# Side-chain replacements in a minibinder against a Panacea domain protein

The target is a bacterial antitoxin SocA-like Panacea domain-containing protein.

Target sequence: METNALSVANYFIELAQKEEQPIRLLGLVKRVYIAHGFALAILGHGLLNPRFDKVEAWKYGPVIPSVYHSFKQYKSDPIQSKSVVLELDENGEEIFPTPTLKNKEEMAIVEMVWKRYKSFSGSELVSLTHMKGTPWQLCFKPGENIEIPDELTKAYYCRVVDIVKRKYEQVPT

Starting binder: VDFRAALRKDGEAAVELLVDLLDVVDLELAERMYFAGLVSPRVARRLLRELRGEDVSGDEEEDDEVEREFAAQ

Modelled complex:
């Protein structure tokens, strides 16, 4: 199964469940976006499937509508379970697999984002994505759900990673 | 340094290194944005307190309102 936004979201839910740390819709959506950004910069490819997933600039920051709509039933309550998709097996019968991450590098990016930002509230993640110069800030127009191009996201997170590389070079070994 | 190569060599160690470095980098970026006037003073102060590990638990009611508004879109 090819990596997509739901596979990333489901892995975040797995990590949250292991640590008994509730995750809500806003925080889930933002974490998936941030992980996608770091994947673009570090792995050279994103975590979203361009056929099904896109990023839009909403009032409260970047949103991946596929993730939003898959989990909106929880409203503002903690998310209780992973999302499933409808597929057909080799015999043409309906199955409901849970999308998962299988690529170790992609899983490591998600784990890094989880560990770094797990103590952040949804509103704090909104603040991170609203800072000047972010892809959201460059794209947002009130009343419009403008798509945030991966090129802007990659450029921003490449800049973040470059700063991290400079800090690494300053760390005594 | 090539972080992708580091992830391949020892994923757990590379993740821990990146997390530690990002903690410092996020704080430095937030401070520069605040002093440059690029974010509101209220937002900058809240973000800097969280990045420095200061207690922000008194903000729970505001956070719940944001969560509700987001979910209502």
């Amino acid at each position: 199964m090819e990596t997509n936004a739901l596979s990333v979201a489901n892995y975040f839910i797995e990590l949250a469940q292991k640590e008994e740390q509730p995750i809500r819709l806003l925080g889930l959506v933002k974490r998936v976006y941030i992980a996608h950004g770091f994947a673009l910069a570090i792995l050279g490819h994103g975590l979203l499937n361009p056929r099904f997933d896109k990023v839009e600039a909403w009032k409260y920051g970047p949103v991946i509508p596929s993730v939003y709509h898959s989990f909106k039933q929880y409203k503002s309550d903690p998310i209780q379970s992973k999302s499933v998709v409808l597929e057909l097996d080799e015999n043409g019968e309906e199955i409901f697999p849970t999308p998962t991450l299988k690529n170790k590098e992609e899983m490591a990016i998600v784990e890094m984002v989880w560990k770094r930002y797990k103590s952040f509230s949804g509103s704090e993640l909104v603040s991170l994505t609203h800072m000047k110069g972010t892809p959201w800030q460059l794209c947002f127009k009130p009343g419009e759900n403008i798509e945030i191009p991966d090129e802007l996201t990659k450029a921003y997170y490449c800049r973040v990673v470059d700063i991290v590389k400079r800090k690494y070079e300053q760390v005594p070994t | 340094v090539d972080f992708r190569a580091a992830l391949r060599k020892d994923g757990e160690a590379a993740v821990e290194l990146l997390v530690d470095l990002l903690d410092v980098v996020d704080l430095e970026l937030a401070e520069r944005m605040y002093f440059a006037g690029l974010v509101s003073p209220r937002v900058a102060r809240r973000l800097l307190r969280e990045l420095r590990g200061e207690d922000v638990s008194g903000d729970e009611e505001e956070d719940d309102e944001v969560e509700r508004e987001f979910a209502a879109q």

All structures and binding outcomes here are computed predictions, with no experiments behind them.

## Phe3 to Tyr and Asp64 to Asn

In the starting binder, our first template, Phe3 rests against target Val161, Val164 and Lys165, while Asp64 forms a salt bridge with target Arg24. Were the binder to take on both replacements, the predicted result would be weaker binding. No reliable pose emerges, so either the added hydroxyl or the lost charge could be responsible.

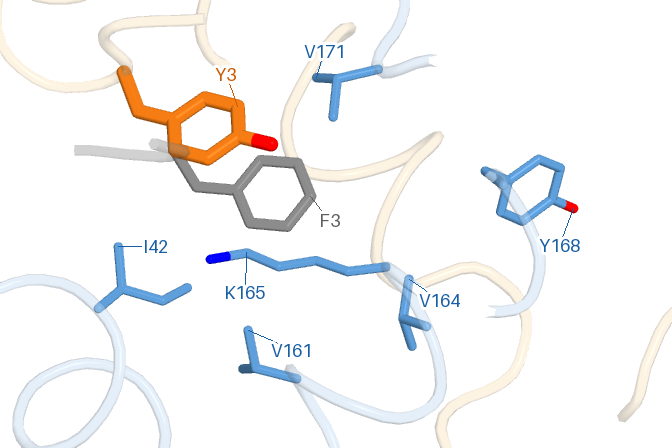
Phe3 to Tyr near target Val161, Val164 and Lys165, with the old side chain gray, the new orange and target residues blue. These views use one predicted model apiece and draw its polar contacts as dashes; the text goes by what most predictions agree on, which may be fewer bonds.

## Phe3 to Gln, Val56 to Tyr and Phe70 to Thr

Phe3 lies in the binder's first helix, and loop residue Val56 grazes target Glu124. Phe70, in the fourth helix, nestles among target Leu25, Leu26, Val29, Tyr60, Val63 and Tyr68. Per the model, this trio probably lowers affinity sharply. The pose is uncertain, but removing two rings from hydrophobic surroundings is a plausible cause.

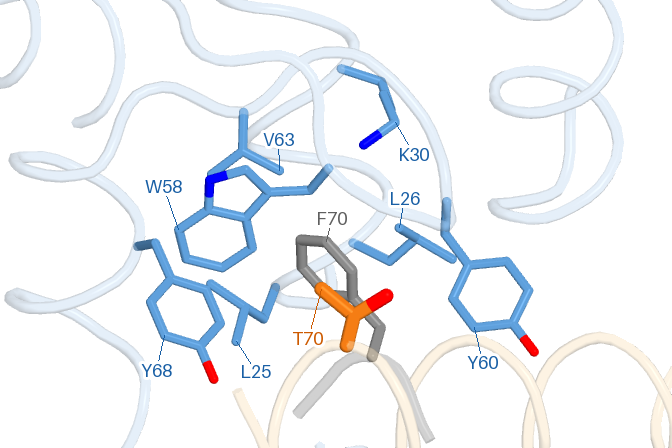
Phe70 to Thr among target Leu25, Leu26, Tyr60 and Tyr68.

## Phe70 to Tyr

Here it is Phe70 alone that changes within that hydrophobic pocket: predicted binding worsens. There is no dependable structure, but tyrosine adds only a hydroxyl, suggesting that the pocket accommodates a polar tip poorly.

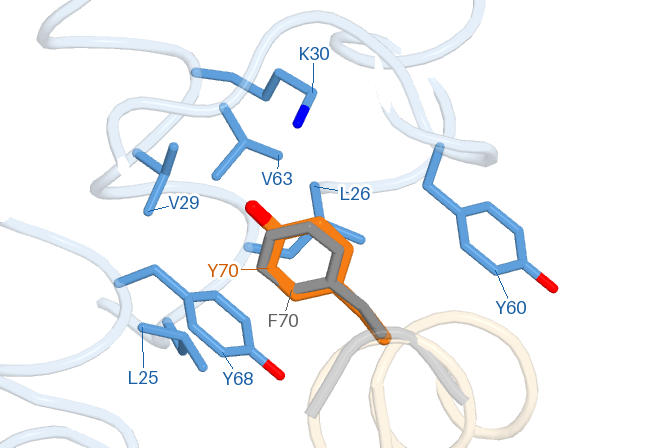
Phe70 to Tyr among target Leu25, Val29, Val63 and Tyr68.

## Asp23 to Ser and Glu28 to Arg

These second-helix acids pair with target Arg116 and Lys167, respectively. Were both replaced, predicted binding would stay about the same. Ser23 still touches Arg116, while Arg28 puts a like charge beside Lys167. Neither salt bridge seems essential, and the template stays.

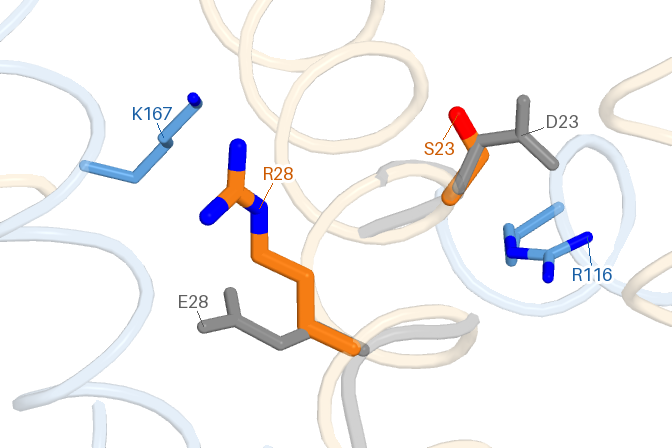
Asp23 to Ser and Glu28 to Arg beside target Arg116 and Lys167.

## Arg8 to Met and Arg46 to Glu

Binder Arg8 pairs with target Glu105, and Arg46, in the third helix, lies against target Glu124. The model suggests that these replacements lower affinity. Repulsion between Glu46 and Glu124 is a reasonable guess, though no trustworthy pose supports it.

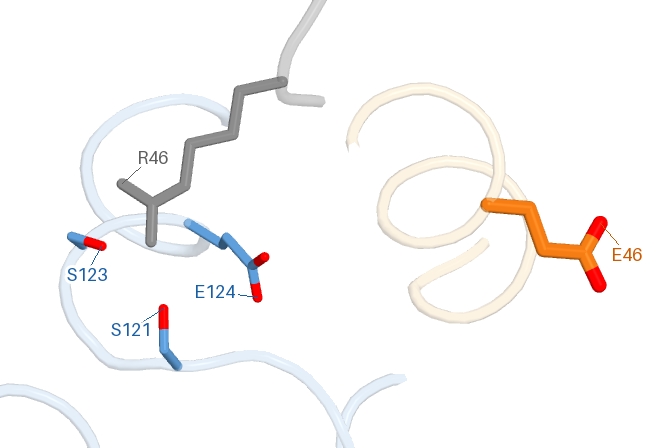
Arg46 to Glu, overlaid on the template's pose, near target Ser121, Ser123 and Glu124.

## Glu16 to Asp and Glu50 to Arg

Binder Glu16 pairs with target Lys115; Glu50 contacts target Ser119, Phe120 and Glu124. For this pair, the computed consequence is much stronger binding. Asp16 keeps its salt bridge, while Arg50 gains one with Glu124 and hydrogen-bonds to the Ser119 backbone. Turning repulsion into attraction could explain the gain, although neither replacement is tested alone. This variant becomes the template.

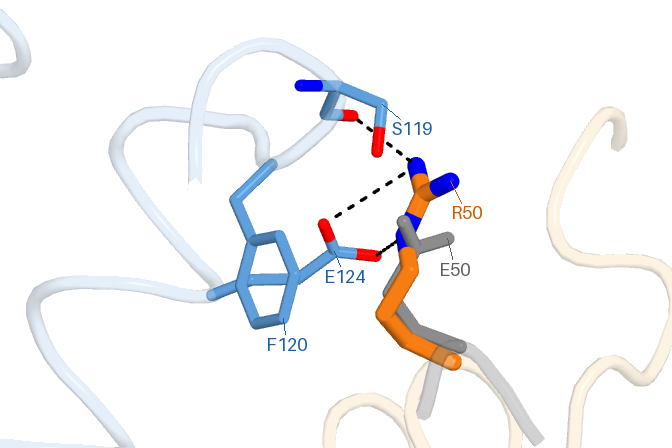
Glu50 to Arg beside target Ser119, Phe120 and Glu124.

## Arg8 to Val, Asp23 to Ala and Met33 to Ser

The original residues meet target Glu105, Arg116 and Met131, respectively. Were the binder to adopt all three replacements, expected binding would hardly change. The smaller side chains still touch those partners, and a hydrogen bond from Ser33 to the backbone of target Lys132 may help offset the lost salt bridges. The template stays.

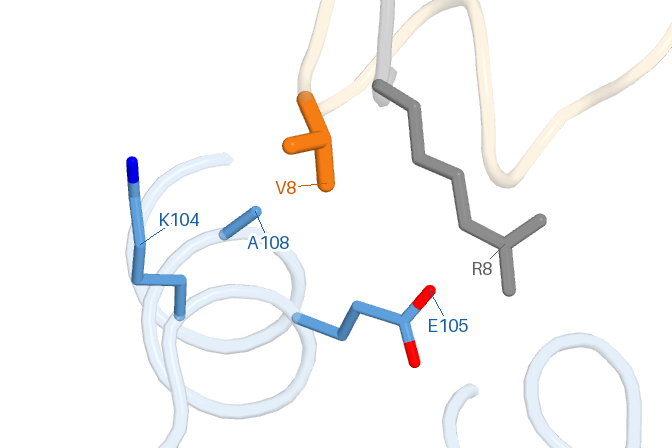
Arg8 to Val near target Lys104, Glu105 and Ala108, with the old binder overlaid on the new pose.

## Glu69 to Arg

Binder Glu69 hydrogen-bonds to target Tyr60. Per the model, arginine probably leaves affinity about where it was. Arg69 leans on the ring without that bond, which therefore looks dispensable. The template is unchanged.

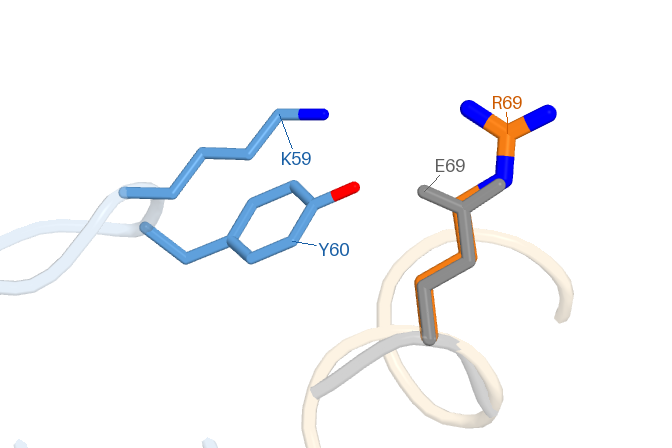
Glu69 to Arg beside target Lys59 and Tyr60.

## Ala44 to Asp

Ala44, in the binder's third helix, has no steady target contact. With aspartate here, predicted binding improves. Asp44 hydrogen-bonds to target Ser127, as a methyl group cannot, and the preceding loop gains contacts with target Met131, Gly133 and Trp136. The bond may steady this region, and Asp44 joins the template.

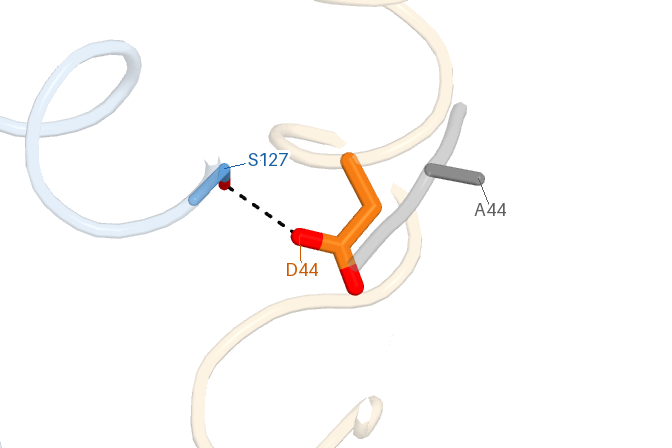
Ala44 to Asp beside target Ser127.

## Leu7 to Ile

Binder Leu7 only brushes target Ile42, Leu43, Ala108 and Ile109. Were it isoleucine, modelled binding would be much the same. Ile7 settles against target Glu105 and Ala108, apparently an even trade, and is not kept.

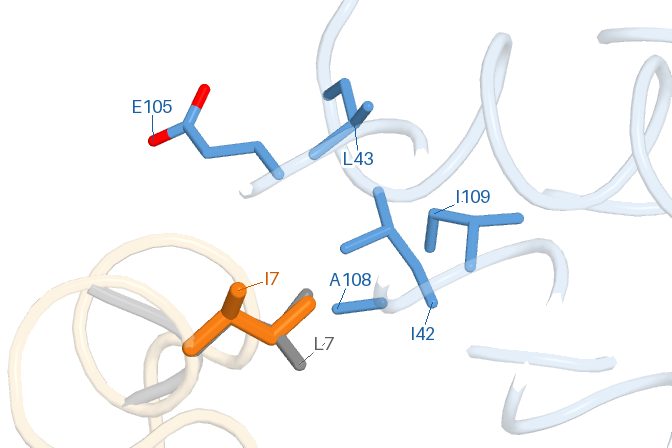
Leu7 to Ile near target Ile42, Glu105 and Ala108.

## Asp23 to Ala, Tyr34 to Glu and Glu69 to Arg

Binder Asp23 and Glu69 contact target Arg116 and Tyr60, while loop residue Tyr34 shares a backbone hydrogen bond with target Lys132. According to the model, this combination probably boosts affinity. Glu34 keeps that bond and adds a salt bridge to Lys132; Ala23 and Arg69 give up polar contacts. Since those two appeared earlier in neutral variants, the new charge pair is a plausible, though unisolated, cause. All three enter the template.

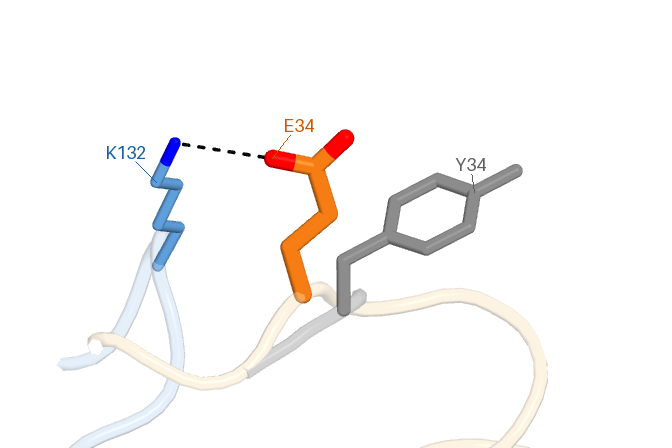
Tyr34 to Glu beside target Lys132.

## Glu67 to Leu

Binder Glu67 pairs with target Arg24 and hydrogen-bonds to the backbone of target Leu26. The computed consequence of leucine is weaker binding. Leu67 touches both residues and target Ser76, but packing apparently cannot replace the carboxylate's bonds.

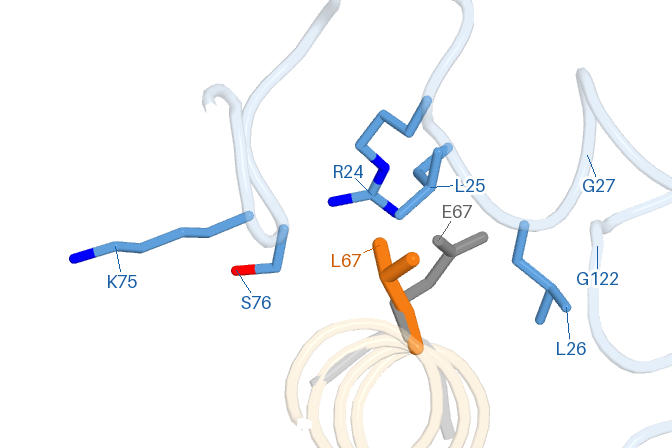
Glu67 to Leu near target Arg24, Leu26 and Ser76.

## Phe70 to Leu

Binder Phe70 occupies its pocket, now also touching target Trp58. Were it to become leucine, the predicted result would be a large loss of binding. Leu70 keeps the backbone bond to target Tyr68 but no longer reaches Val29, Tyr60 or Val63. The pocket seems to need the ring's size and shape as well as its hydrophobicity.

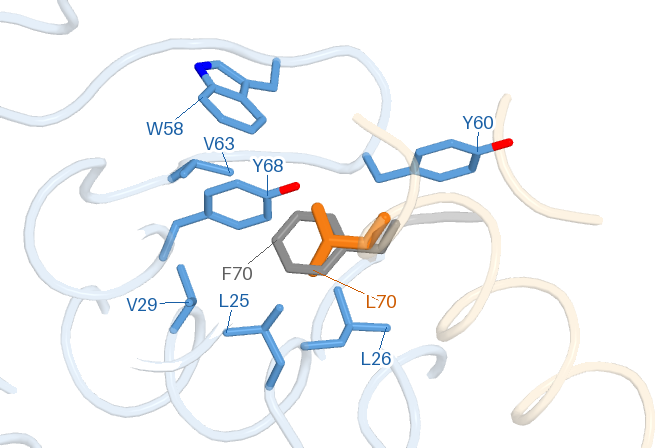
Phe70 to Leu among target Val29, Trp58, Tyr60 and Val63.

## Ala36 to Pro

Ala36, in a binder loop, touches target Trp136. Per the model, proline probably does little to affinity. Pro36 keeps that contact and adds target His130, so the loop seems to tolerate its rigid ring. The template retains alanine.

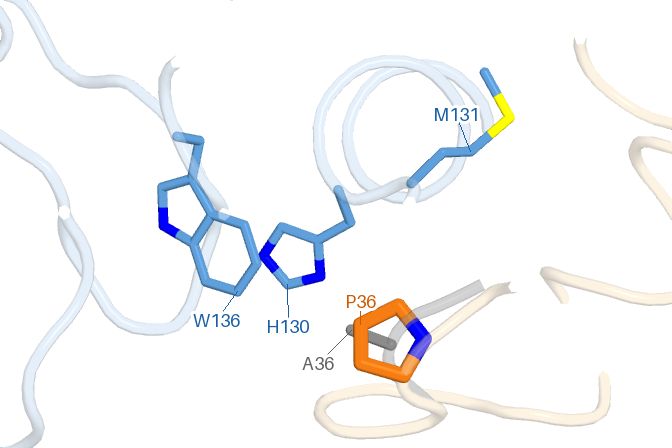
Ala36 to Pro near target His130, Met131 and Trp136.

## Arg8 to Pro

This time it is binder Arg8, salt-bridged to target Glu105, that becomes proline: predicted binding worsens. Pro8 touches Glu105 without the bridge. So did valine in a neutral variant, making proline's disruption of the first helix the likelier cause.

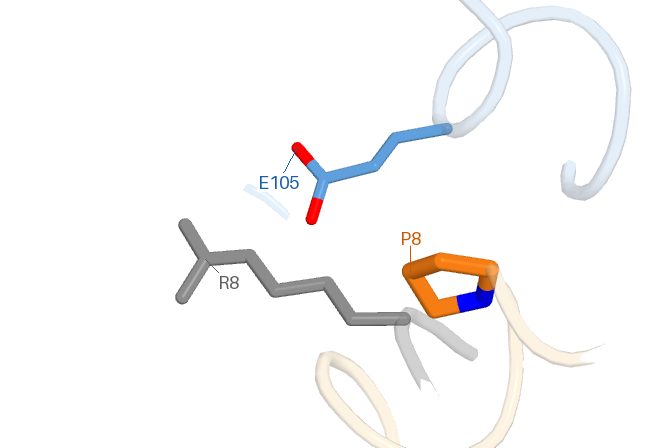
Arg8 to Pro beside target Glu105.

## Ala30 to Leu and Glu67 to Gln

Binder Ala30 scarcely reaches target Met131, while Glu67 bonds to target Arg24 and Leu26. Were both replaced, binding would be expected to weaken. Leu30 gains packing against target Leu128 and Met131, but Gln67 loses the salt bridge and backbone bond, again suggesting that the carboxylate matters.

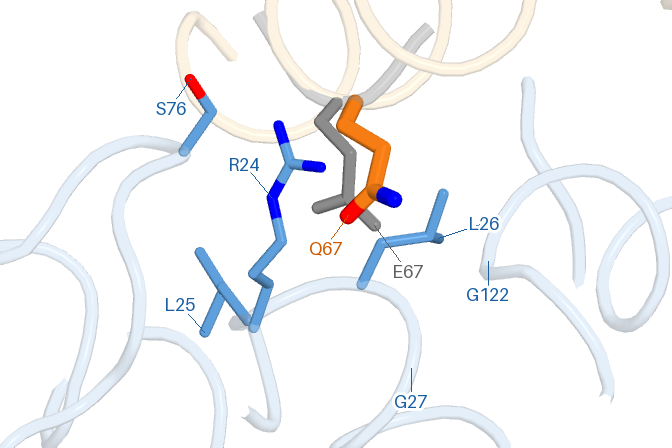
Glu67 to Gln near target Arg24 and Leu26.

## Val15 to Trp, Leu47 to His and Glu67 to Val

Binder Val15 touches target Ala108 and Met112; Leu47 meets target Phe120, Glu124, Ser127 and Leu128; Glu67 pairs with target Arg24. The model indicates that this trio greatly lowers affinity. Trp15 contacts target Ile109 and Met112, His47 adds a bond to the Glu124 backbone, and Val67 loses the salt bridge. Bulk, added polarity and lost charge may all contribute.

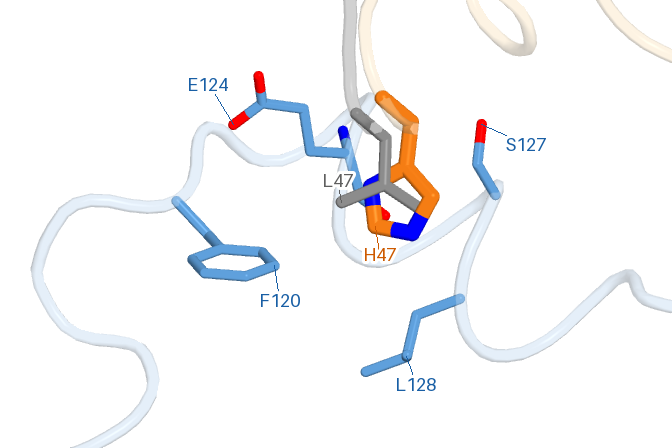
Leu47 to His among target Phe120, Glu124, Ser127 and Leu128.

## Arg4 to Leu, Glu34 to Tyr and Val43 to Ala

Binder Arg4 bonds to target Glu105 and the Leu43 backbone, Glu34 pairs with target Lys132, and Val43 touches target Ser123 and Glu124. With these replacements, computed binding worsens. Leu4 makes only glancing contact, Tyr34 has no steady partner, and Ala43 bonds through its backbone to target Ser127. The lost salt bridges may be responsible, but their effects cannot be separated.

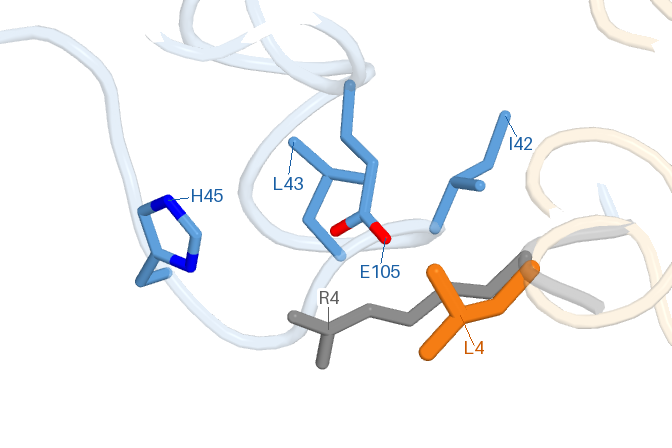
Arg4 to Leu near target Ile42, Leu43 and Glu105.

## The best design and what the predictions favor

The best design combines Glu16 to Asp, Asp23 to Ala, Tyr34 to Glu, Ala44 to Asp, Glu50 to Arg and Glu69 to Arg. It is predicted to bind far better than the start.

Final sequence: VDFRAALRKDGEAAVDLLVDLLAVVDLELAERMEFAGLVSPRVDRRLLRRLRGEDVSGDEEEDDEVERRFAAQ

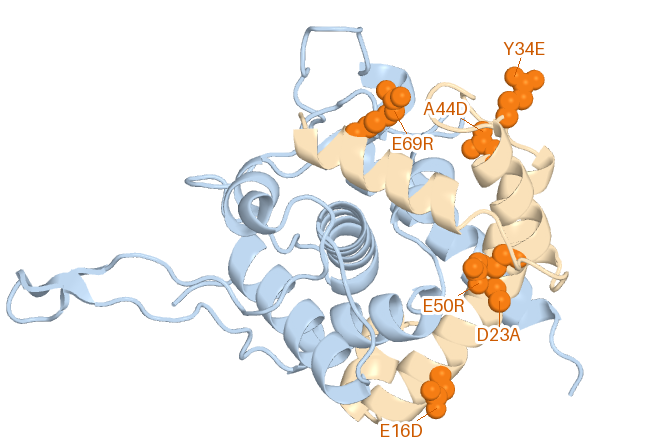
The final complex, with the target pale blue, the binder pale orange and side chains that differ from the start as orange spheres.

The predictions most clearly favor phenylalanine at binder position 70 for the hydrophobic pocket, glutamate at 67 for target Arg24, and aspartate at 44 for target Ser127. Combined replacements suggest, less firmly, arginines at 46 and 50 facing target Glu124, arginine at 4 facing target Glu105, an acid at 34 facing target Lys132, and hydrophobic residues at 3, 15 and 47.

Binder positions 7, 23, 28, 33, 36 and 69 appear more forgiving. The predictions argue against shrinking Phe70 or adding a hydroxyl to it, neutralizing Glu67, placing acids at 46 or 50, and putting proline at position 8 in the first helix.